# Designing a minibinder for an Alistipes shahii pectinesterase family protein

Target sequence: MSVQADDVCLDCLTVENDAARVGQAVALETRGDRIHLYHCALIGDQDTFFARGYVSRVHVENCYIEGTTDFIFGPSIVLFECSTIHCKADSFITAASTTERNEYGFVFSCCRVTAAEGVTRVYLGRPWKSTARTVWLECEFPAAIRPEGWRDWRLSGSYAILS

Starting design: MAKLVIASNPPLKIKIELDGKRFELILFPRDKNSKKPKPKVVLVENGKEIDIESLSDEEKRELARKIRRAIVREVLESFGDWLKLRR

Predicted complex (target, then binder):
């Protein structure tokens, strides 16, 4: 599914890649600006949600998103609130490519990260570009989240655990 | 899992208000020899550092809530009022 228009609300929808194909399989891509996902489910494996718009602001609220590798990715500004992020494999949740001018990329607020049975080695993300910005705020993490948090191949990651 | 976490990549610097005073919160990269990052809160006016490890568990939770509210507010302001009016 591709949302190219501005000022779009998706409400109580399930979006799934029904091609049943291997590899990079986007369930939802967003290109437009001012997009709201409310009580939606995004079902996929690799590359489930592509926030593709370079001048794009997306609000993901009370949603369920699942995947395997880099299943939340792209350059857009996305605020995730009160949503469940479900990890189906030992891999990476996010691959932000935030544009250099944006102070924020992906912001997760009051989200719950869950992991399927047998999943034990998950990273919060790996930056797709050196300008990537990802922040998790008051989120619940399963034991499967690696203590280093990030696959740092170009940037030093940082985080604080406040309990 | 019940553990609340604040995580950022790259390191995050924000300004927050605590009890009428303005502070800069800095999430540093993880120390090579430590499994935990060392967050820093600095009073903007005089550079005075606050020892976060001296905070009670409840004070730490309140700080985490203030950090989240500050960042979410900045993001929502960049979106304008349309997100708040839709709620």
């Amino acid at each position: 599914m591709s949302v190219q228009a501005d000022d779009v609300c998706l409400d109580c929808l399930t979006v799934e890649n029904d091609a049943a194909r291997v590899g990079q399989a986007v369930a939802l891509e967003t290109r437009g600006d001012r997009i709201h996902l409310y009580h939606c489910a995004l079902i996929g494996d690799q590359d489930t949600f592509f926030a593709r718009g370079y001048v794009s602001r997306v609000h993901v609220e009370n949603c369920y998103i699942e995947g395997t590798t880099d299943f939340i990715f792209g350059p857009s500004i996305v605020l995730f609130e009160c949503s469940t992020i479900h990890c189906k494999a030992d891999s990476f949740i996010t691959a932000a490519s935030t544009t250099e001018r944006n102070e924020y990329g992906f912001v997760f607020s009051c989200c719950r990260v869950t992991a399927a049975e047998g999943v034990t080695r998950v990273y919060l993300g790996r930056p797709w570009k050196s300008t990537a910005r990802t922040v998790w705020l008051e989120c619940e993490f399963p034991a499967a989240i690696r203590p280093e948090g990030w696959r740092d191949w170009r940037l030093s990651g940082s985080y604080a655990i406040l309990s | 899992m019940a553990k609340l976490v604040i995580a950022s990549n790259p390191p995050l610097k924000i300004k927050i208000e605590l009890d009428g005073k303005r502070f800069e919160l800095i999430l540093f990269p993880r120390d090579k020899n430590s499994k935990k990052p060392k967050p820093k809160v600095v009073l903007v006016e005089n550079g005075k550092e606050i020892d976060i490890e001296s905070l009670s568990d409840e004070e730490k939770r309140e700080l985490a809530r203030k950090i989240r509210r500050a960042i979410v507010r900045e993001v929502l302001e960049s979106f304008g009022d349309w997100l708040k009016l839709r709620r």

All structures and binding effects here are computed predictions, with no experimental measurements behind them.

## The binder's first strand and nearby loops

Round 1: Would an A7Q+N9L+F79M variant be expected to lose its grip on the target?

Result: Yes, its predicted grip loosens greatly. The binder shifts, and its strand position 7 moves its backbone hydrogen bond from target Trp136 to Thr134, the former partner of binder Asn9. On the binder's helix, Met79 keeps target Arg57 but loses Phe79's packing against Val58 and Ile77.

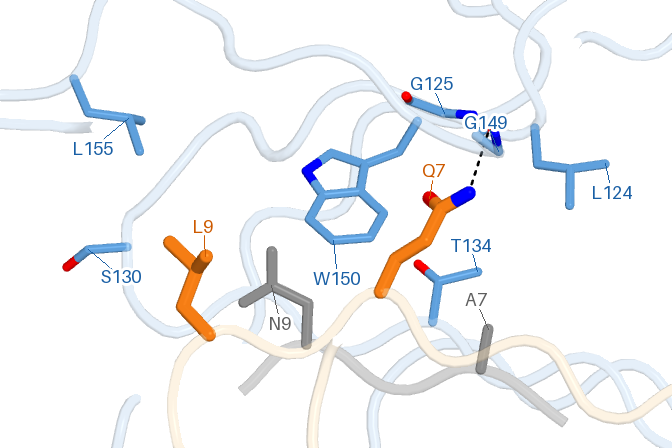
A7Q+N9L near target Ser130, Thr134 and Trp150, with old side chains gray, new ones orange and target residues blue. Only one of the repeated predictions is pictured each time, with dashes for its possible hydrogen bonds; the discussion ignores those that don't recur across predictions.

Round 2: Does N9L+P10E strengthen or weaken the modelled complex?

Result: It weakens it. The pose shifts, and binder Leu9 trades Asn9's contacts with target Thr134 and Trp150 for Ser130, Leu155 and Ser156. Binder Pro10 rests on target Arg133, whereas Glu10 finds no lasting partner despite its complementary charge.

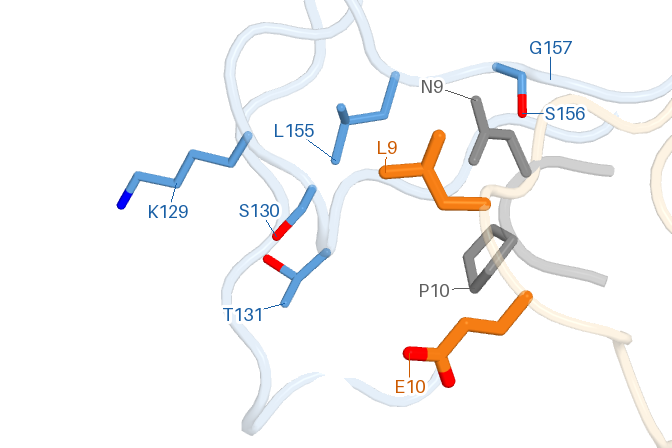
N9L+P10E near target Ser130, Leu155 and Ser156.

Round 3: Does A7V+V72S leave predicted binding unchanged?

Result: No, predicted binding goes down. The binder's strand slides, bringing Val7 to target Thr134 and Trp150. On its helix, the small, polar Ser72 gives up Val72's packing against target Leu79, which may cost a useful hydrophobic contact.

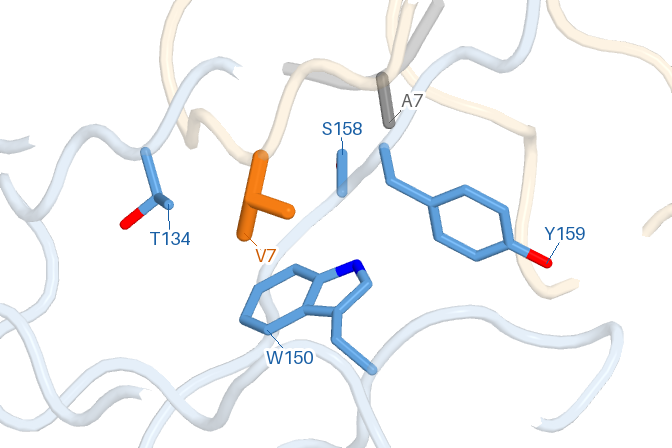
A7V beside target Thr134 and Trp150.

Round 4: Should K3Q+A7Q be considered a gain-of-binding variant in the model?

Result: Yes, it gains predicted binding and becomes the working design. The binder's strand slides so that the backbones of Gln3, Val5 and Gln7 pair with target Glu138, Trp136 and Thr134 respectively. Gln7 also packs against target Pro127, Trp150 and Tyr159, and hydrogen-bonds to the Ala132 backbone. Glutamine's length and polar tip seem to suit this site, though round 1 shows that A7Q does not guarantee a gain.

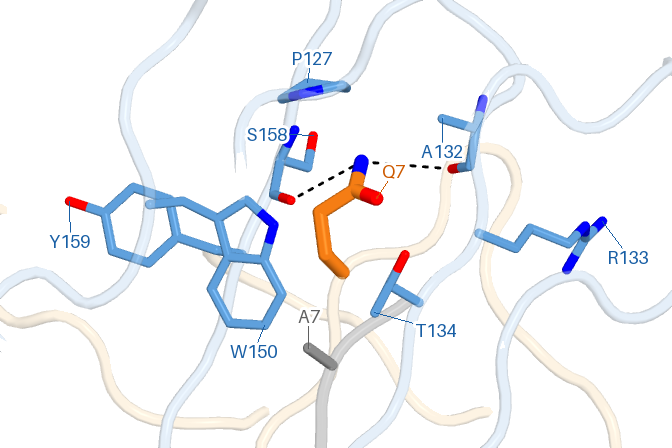
A7Q among target Pro127, Ala132, Thr134, Trp150 and Tyr159.

Round 5: Is V5I+F79M predicted to strengthen the binder's hold?

Result: No, predicted binding gets much weaker. Binder Ile5 keeps Val5's contacts with target Leu124, Trp136 and Phe141 but drops Trp150 and Ile161. Binder Met79 leaves the target's Arg57, Val58 and His59 for Ile77 and Leu79. F79M now appears in both large losses, suggesting that a flexible chain replaces the flat ring poorly.

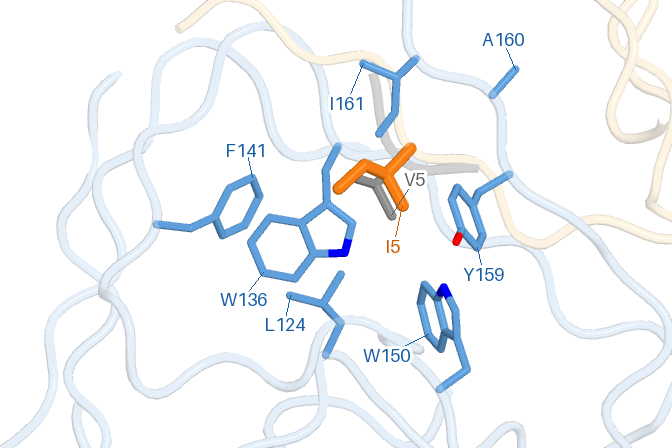
V5I beside target Leu124, Trp136 and Phe141.

Round 6: Would S8G+N9L be expected to loosen the binder's grip?

Result: Yes, the predicted grip loosens sharply. Binder Gly8 loses Ser8's hydrogen bond to target Arg133, as does the neighboring Pro10 backbone. Binder Leu9 settles on target Tyr104 and Val135, where Leu12 loses its Tyr104 contact. The hydrophobic leucine may be pulling the loop out of place.

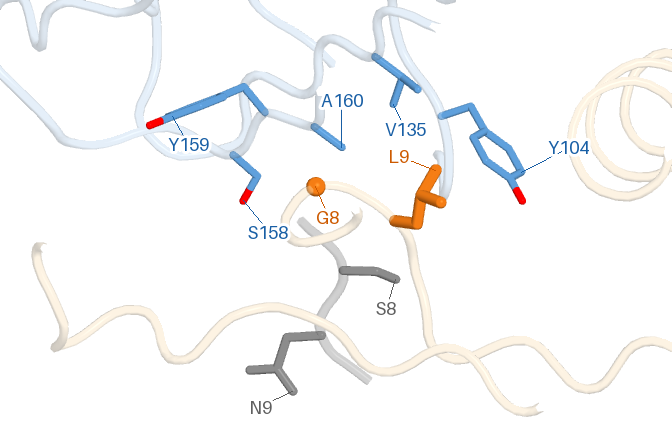
S8G+N9L near target Tyr104, Val135 and Ser158.

Round 7: Does A2Q+P29K strengthen or weaken the predicted complex?

Result: It weakens it. Binder Gln2 contacts target Glu138 in place of Ala2's partner, Phe141. Binder Lys29 keeps target Ser158 but loses Tyr159, as does the backbone of binder Arg30. Removing the rigid proline may loosen this loop.

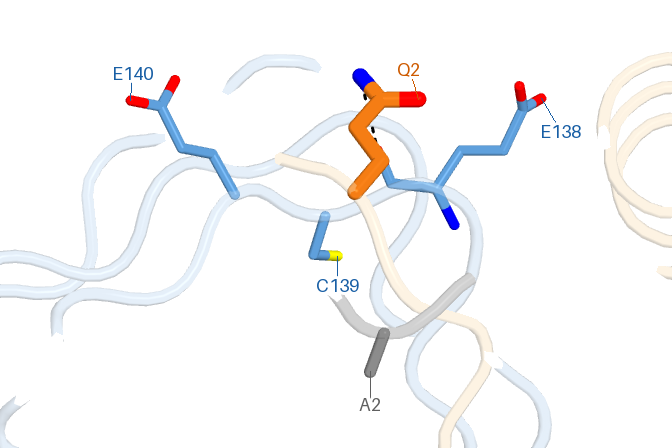
A2Q near target Glu138, Cys139 and Glu140.

## The binder's helix and its surroundings

Round 8: Does R61K+A64T leave modelled binding unchanged?

Result: No, modelled binding drops. Binder Arg61 and Ala64 only graze target Glu138; Thr64 still does, while Lys61 has no stable contact. These small changes explain little, although binder Leu4 also loses its backbone bond to target Leu162.

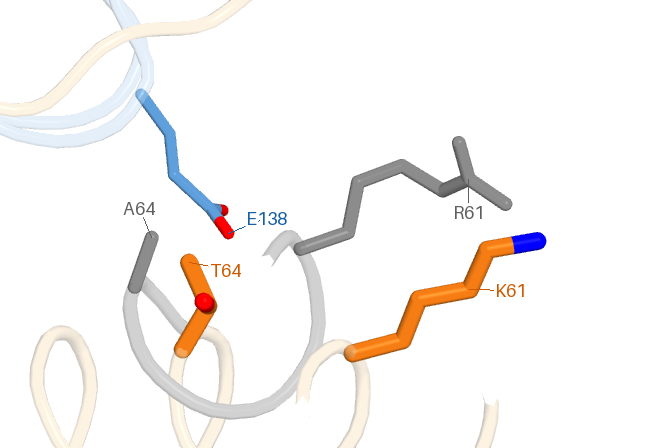
R61K+A64T near target Glu138.

Round 9: Does Q7M+I71R count as a predicted gain of binding?

Result: No, it loses predicted binding heavily, and the binder cannot be placed reliably. Methionine lacks the amide that lets binder Gln7 bond to target Ala132. Arginine puts a charge where binder Ile71 lies against target Tyr104 and Leu137. Either could be responsible.

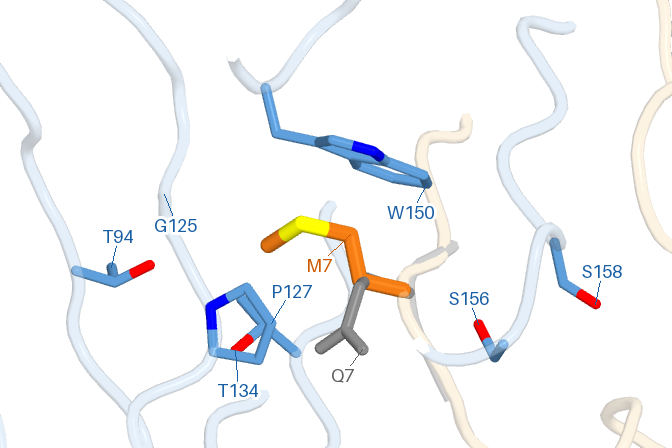
Q7M near target Pro127, Thr134 and Trp150.

Round 10: Does P39F+S78Q strengthen the binder's hold in the model?

Result: No, the modelled hold is far weaker. On the binder's helix, Ser78's backbone-mediated bond with target Arg57 gives way to Gln78 bonds with the Glu103 and Tyr104 backbone. In a binder loop, Phe39 keeps target Leu162 but loses Ala160, and nearby Pro37 unpairs from target Ile161. The new bonds apparently do not compensate.

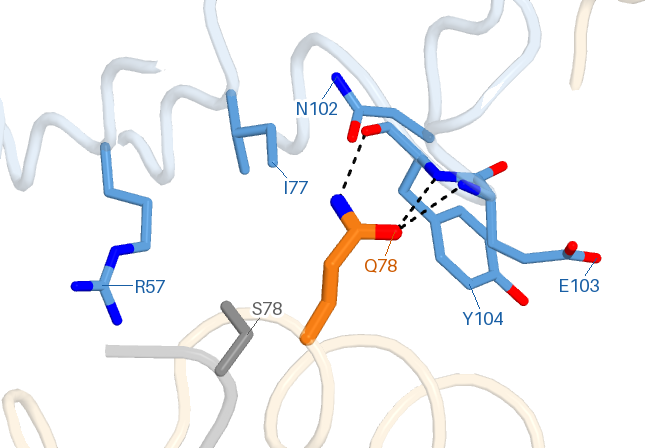
S78Q among target Arg57, Ile77, Glu103 and Tyr104.

Round 11: If M1Y+F79L were made, would it be expected to lose grip?

Result: Yes, the predicted loss is large. Binder Tyr1 picks up target Glu138, which Met1 does not reach, but binder Leu79 retains only target Arg57, losing Val58 and His59. As with methionine, an aliphatic chain seems unable to cover this patch as phenylalanine does.

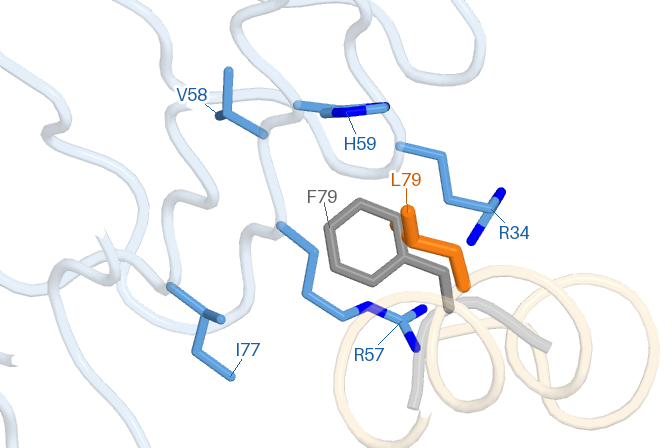
F79L beside target Arg57, Val58 and His59.

## The target's strands and the Tyr104 loop

Round 12: Does V5M+P39T strengthen or weaken the computed complex?

Result: It weakens it. Binder Met5 keeps its backbone bond to target Trp136 and packs much as Ile5 does in round 5. Binder Thr39 loses Pro39's packing on target Ala160 and Leu162, and binder Pro37 again unpairs from target Ile161. Proline may help shape this loop.

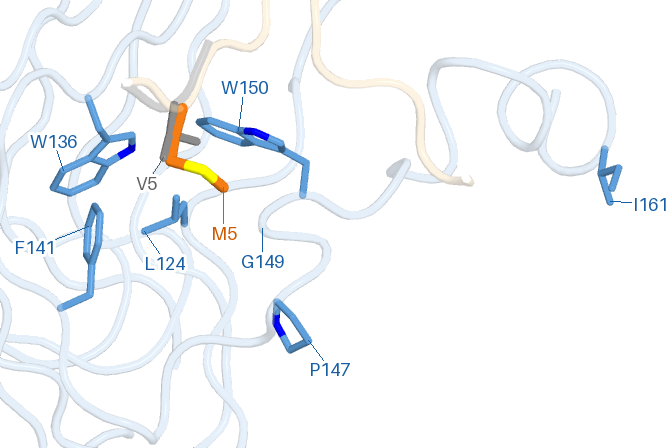
V5M beside target Leu124, Trp136 and Phe141.

Round 13: Is binding predicted to stay unchanged with Q3K+L76V?

Result: No, predicted binding falls. Restoring lysine at binder position 3 loses the backbone bonds to target Glu138 and Leu162, and forms no salt bridge in exchange. On the binder's helix, the shorter Val76 scarcely reaches target Leu79, against which Leu76 packs.

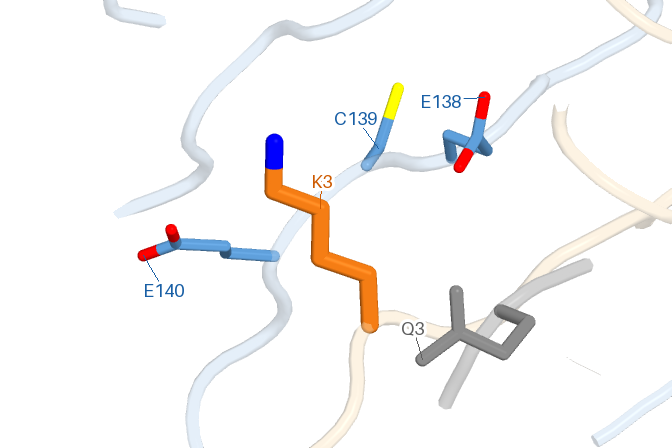
Q3K near target Glu138, Cys139 and Glu140.

Round 14: Should M1I+L76F be considered a predicted gain-of-binding variant?

Result: No, it loses a great deal of predicted binding. Binder position 1 stays at the fringe, while Phe76 keeps target Leu79 and adds His59. Binder Pro10, Pro37 and Pro39 lose target contacts, so the larger ring may disturb the overall seating, but the local contacts do not explain the loss.

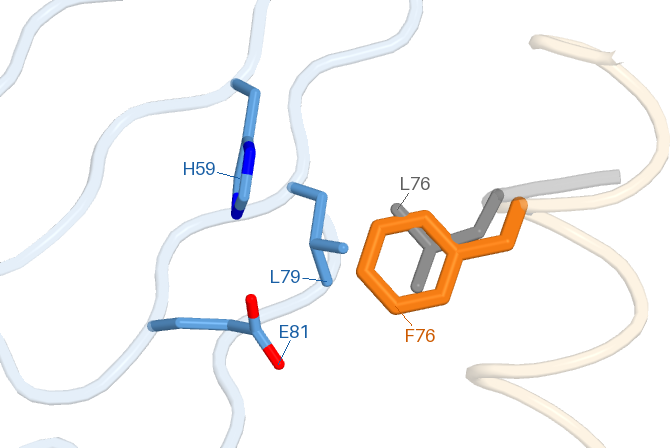
L76F beside target His59, Leu79 and Glu81.

Round 15: Is Q3I+L12E+E74F expected to strengthen the binder's hold?

Result: No, predicted binding gets weaker. Binder Ile3 loses Gln3's backbone pairing, and charged Glu12 gives up Leu12's packing on target Tyr104. Binder Phe74 removes the like-charge pairing of Glu74 with target Glu103 and still packs on Tyr104, but loses the hydrogen bond to it.

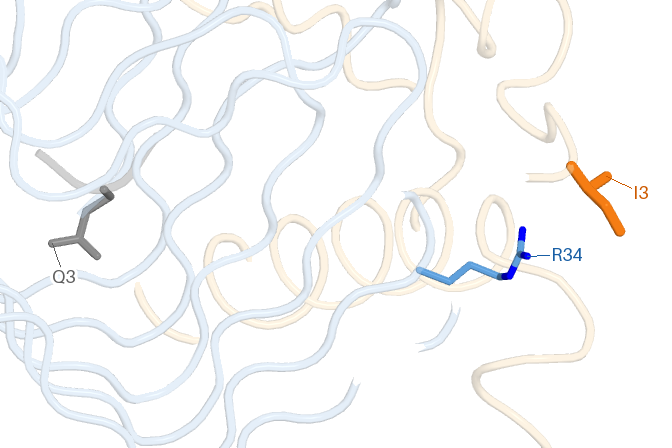
Q3I, shown with target Arg34.

Round 16: Would a V5I+S8G variant be expected to lose grip?

Result: No, its predicted grip tightens, and it becomes the working design. Binder Ile5 keeps the backbone bond to target Trp136 and the hydrophobic packing against Leu124, Trp136 and Phe141. Binder Gly8 gives up the bond to target Arg133 but may let the loop relax. Elsewhere, binder Ile14 gains target Tyr104, while Gln7 loses target Pro127. Both substitutions appear in earlier losses, which casts suspicion on their partners there, F79M and N9L.

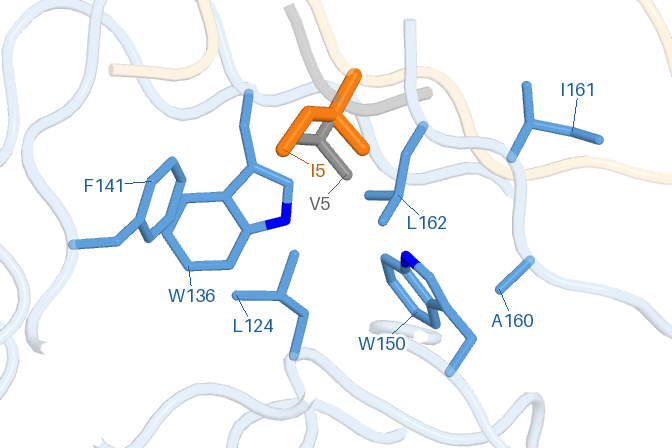
V5I among target Leu124, Trp136 and Phe141.

Round 17: Does R30P+E74N+D81L strengthen or weaken the modelled complex?

Result: It strengthens it, and these substitutions are carried forward. Binder Asn74 keeps both the packing and the hydrogen bond with target Tyr104 while removing the negative charge beside target Glu103. That is a plausible cause, but it is not isolated: binder positions 30 and 81 have no lasting target contact before or after, yet could act through the fold.

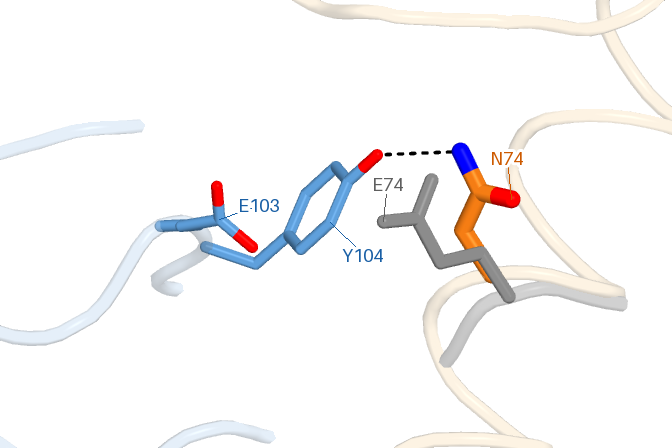
E74N beside target Glu103 and Tyr104.

## The whole interface

The best design comes from round 17 and carries K3Q+V5I+A7Q+S8G+R30P+E74N+D81L. It is predicted to bind far better than the starting design, with a confidently modelled interface.

Final design: MAQLIIQGNPPLKIKIELDGKRFELILFPPDKNSKKPKPKVVLVENGKEIDIESLSDEEKRELARKIRRAIVRNVLESFGLWLKLRR

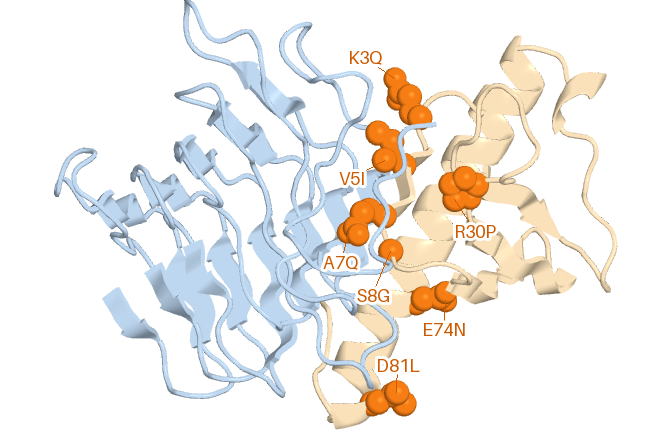
The final complex, with the target pale blue, the binder pale orange and side chains that differ from the start as orange spheres.

What does this target want from a binder?

The predictions favor a strand whose backbone pairs with target Glu138, Trp136 and Thr134 through binder positions 3, 5 and 7. They favor glutamine at 3, a branched hydrophobic residue at 5 against target Leu124, Trp136 and Phe141, and glutamine at 7 against target Trp150 and Tyr159. Glycine at 8 works alongside Ile5.

On the binder's helix, they favor keeping Arg68 for its salt bridge to target Glu138, and the aliphatic Ile71, Val72, Val75 and Leu76 over target Tyr104, Leu137 and Leu79. Binder position 74 suits a neutral hydrogen-bonding side chain, 78 a small serine, and 79 an aromatic ring across target Arg57, Val58 and His59.

They disfavor variants with leucine at binder position 9, a nonaromatic residue at 79, added charge at 12 or 71, a smaller or bulkier residue at 76, or replacements for Pro29 and Pro39. Because substitutions always come in combination, each of these preferences remains an inference.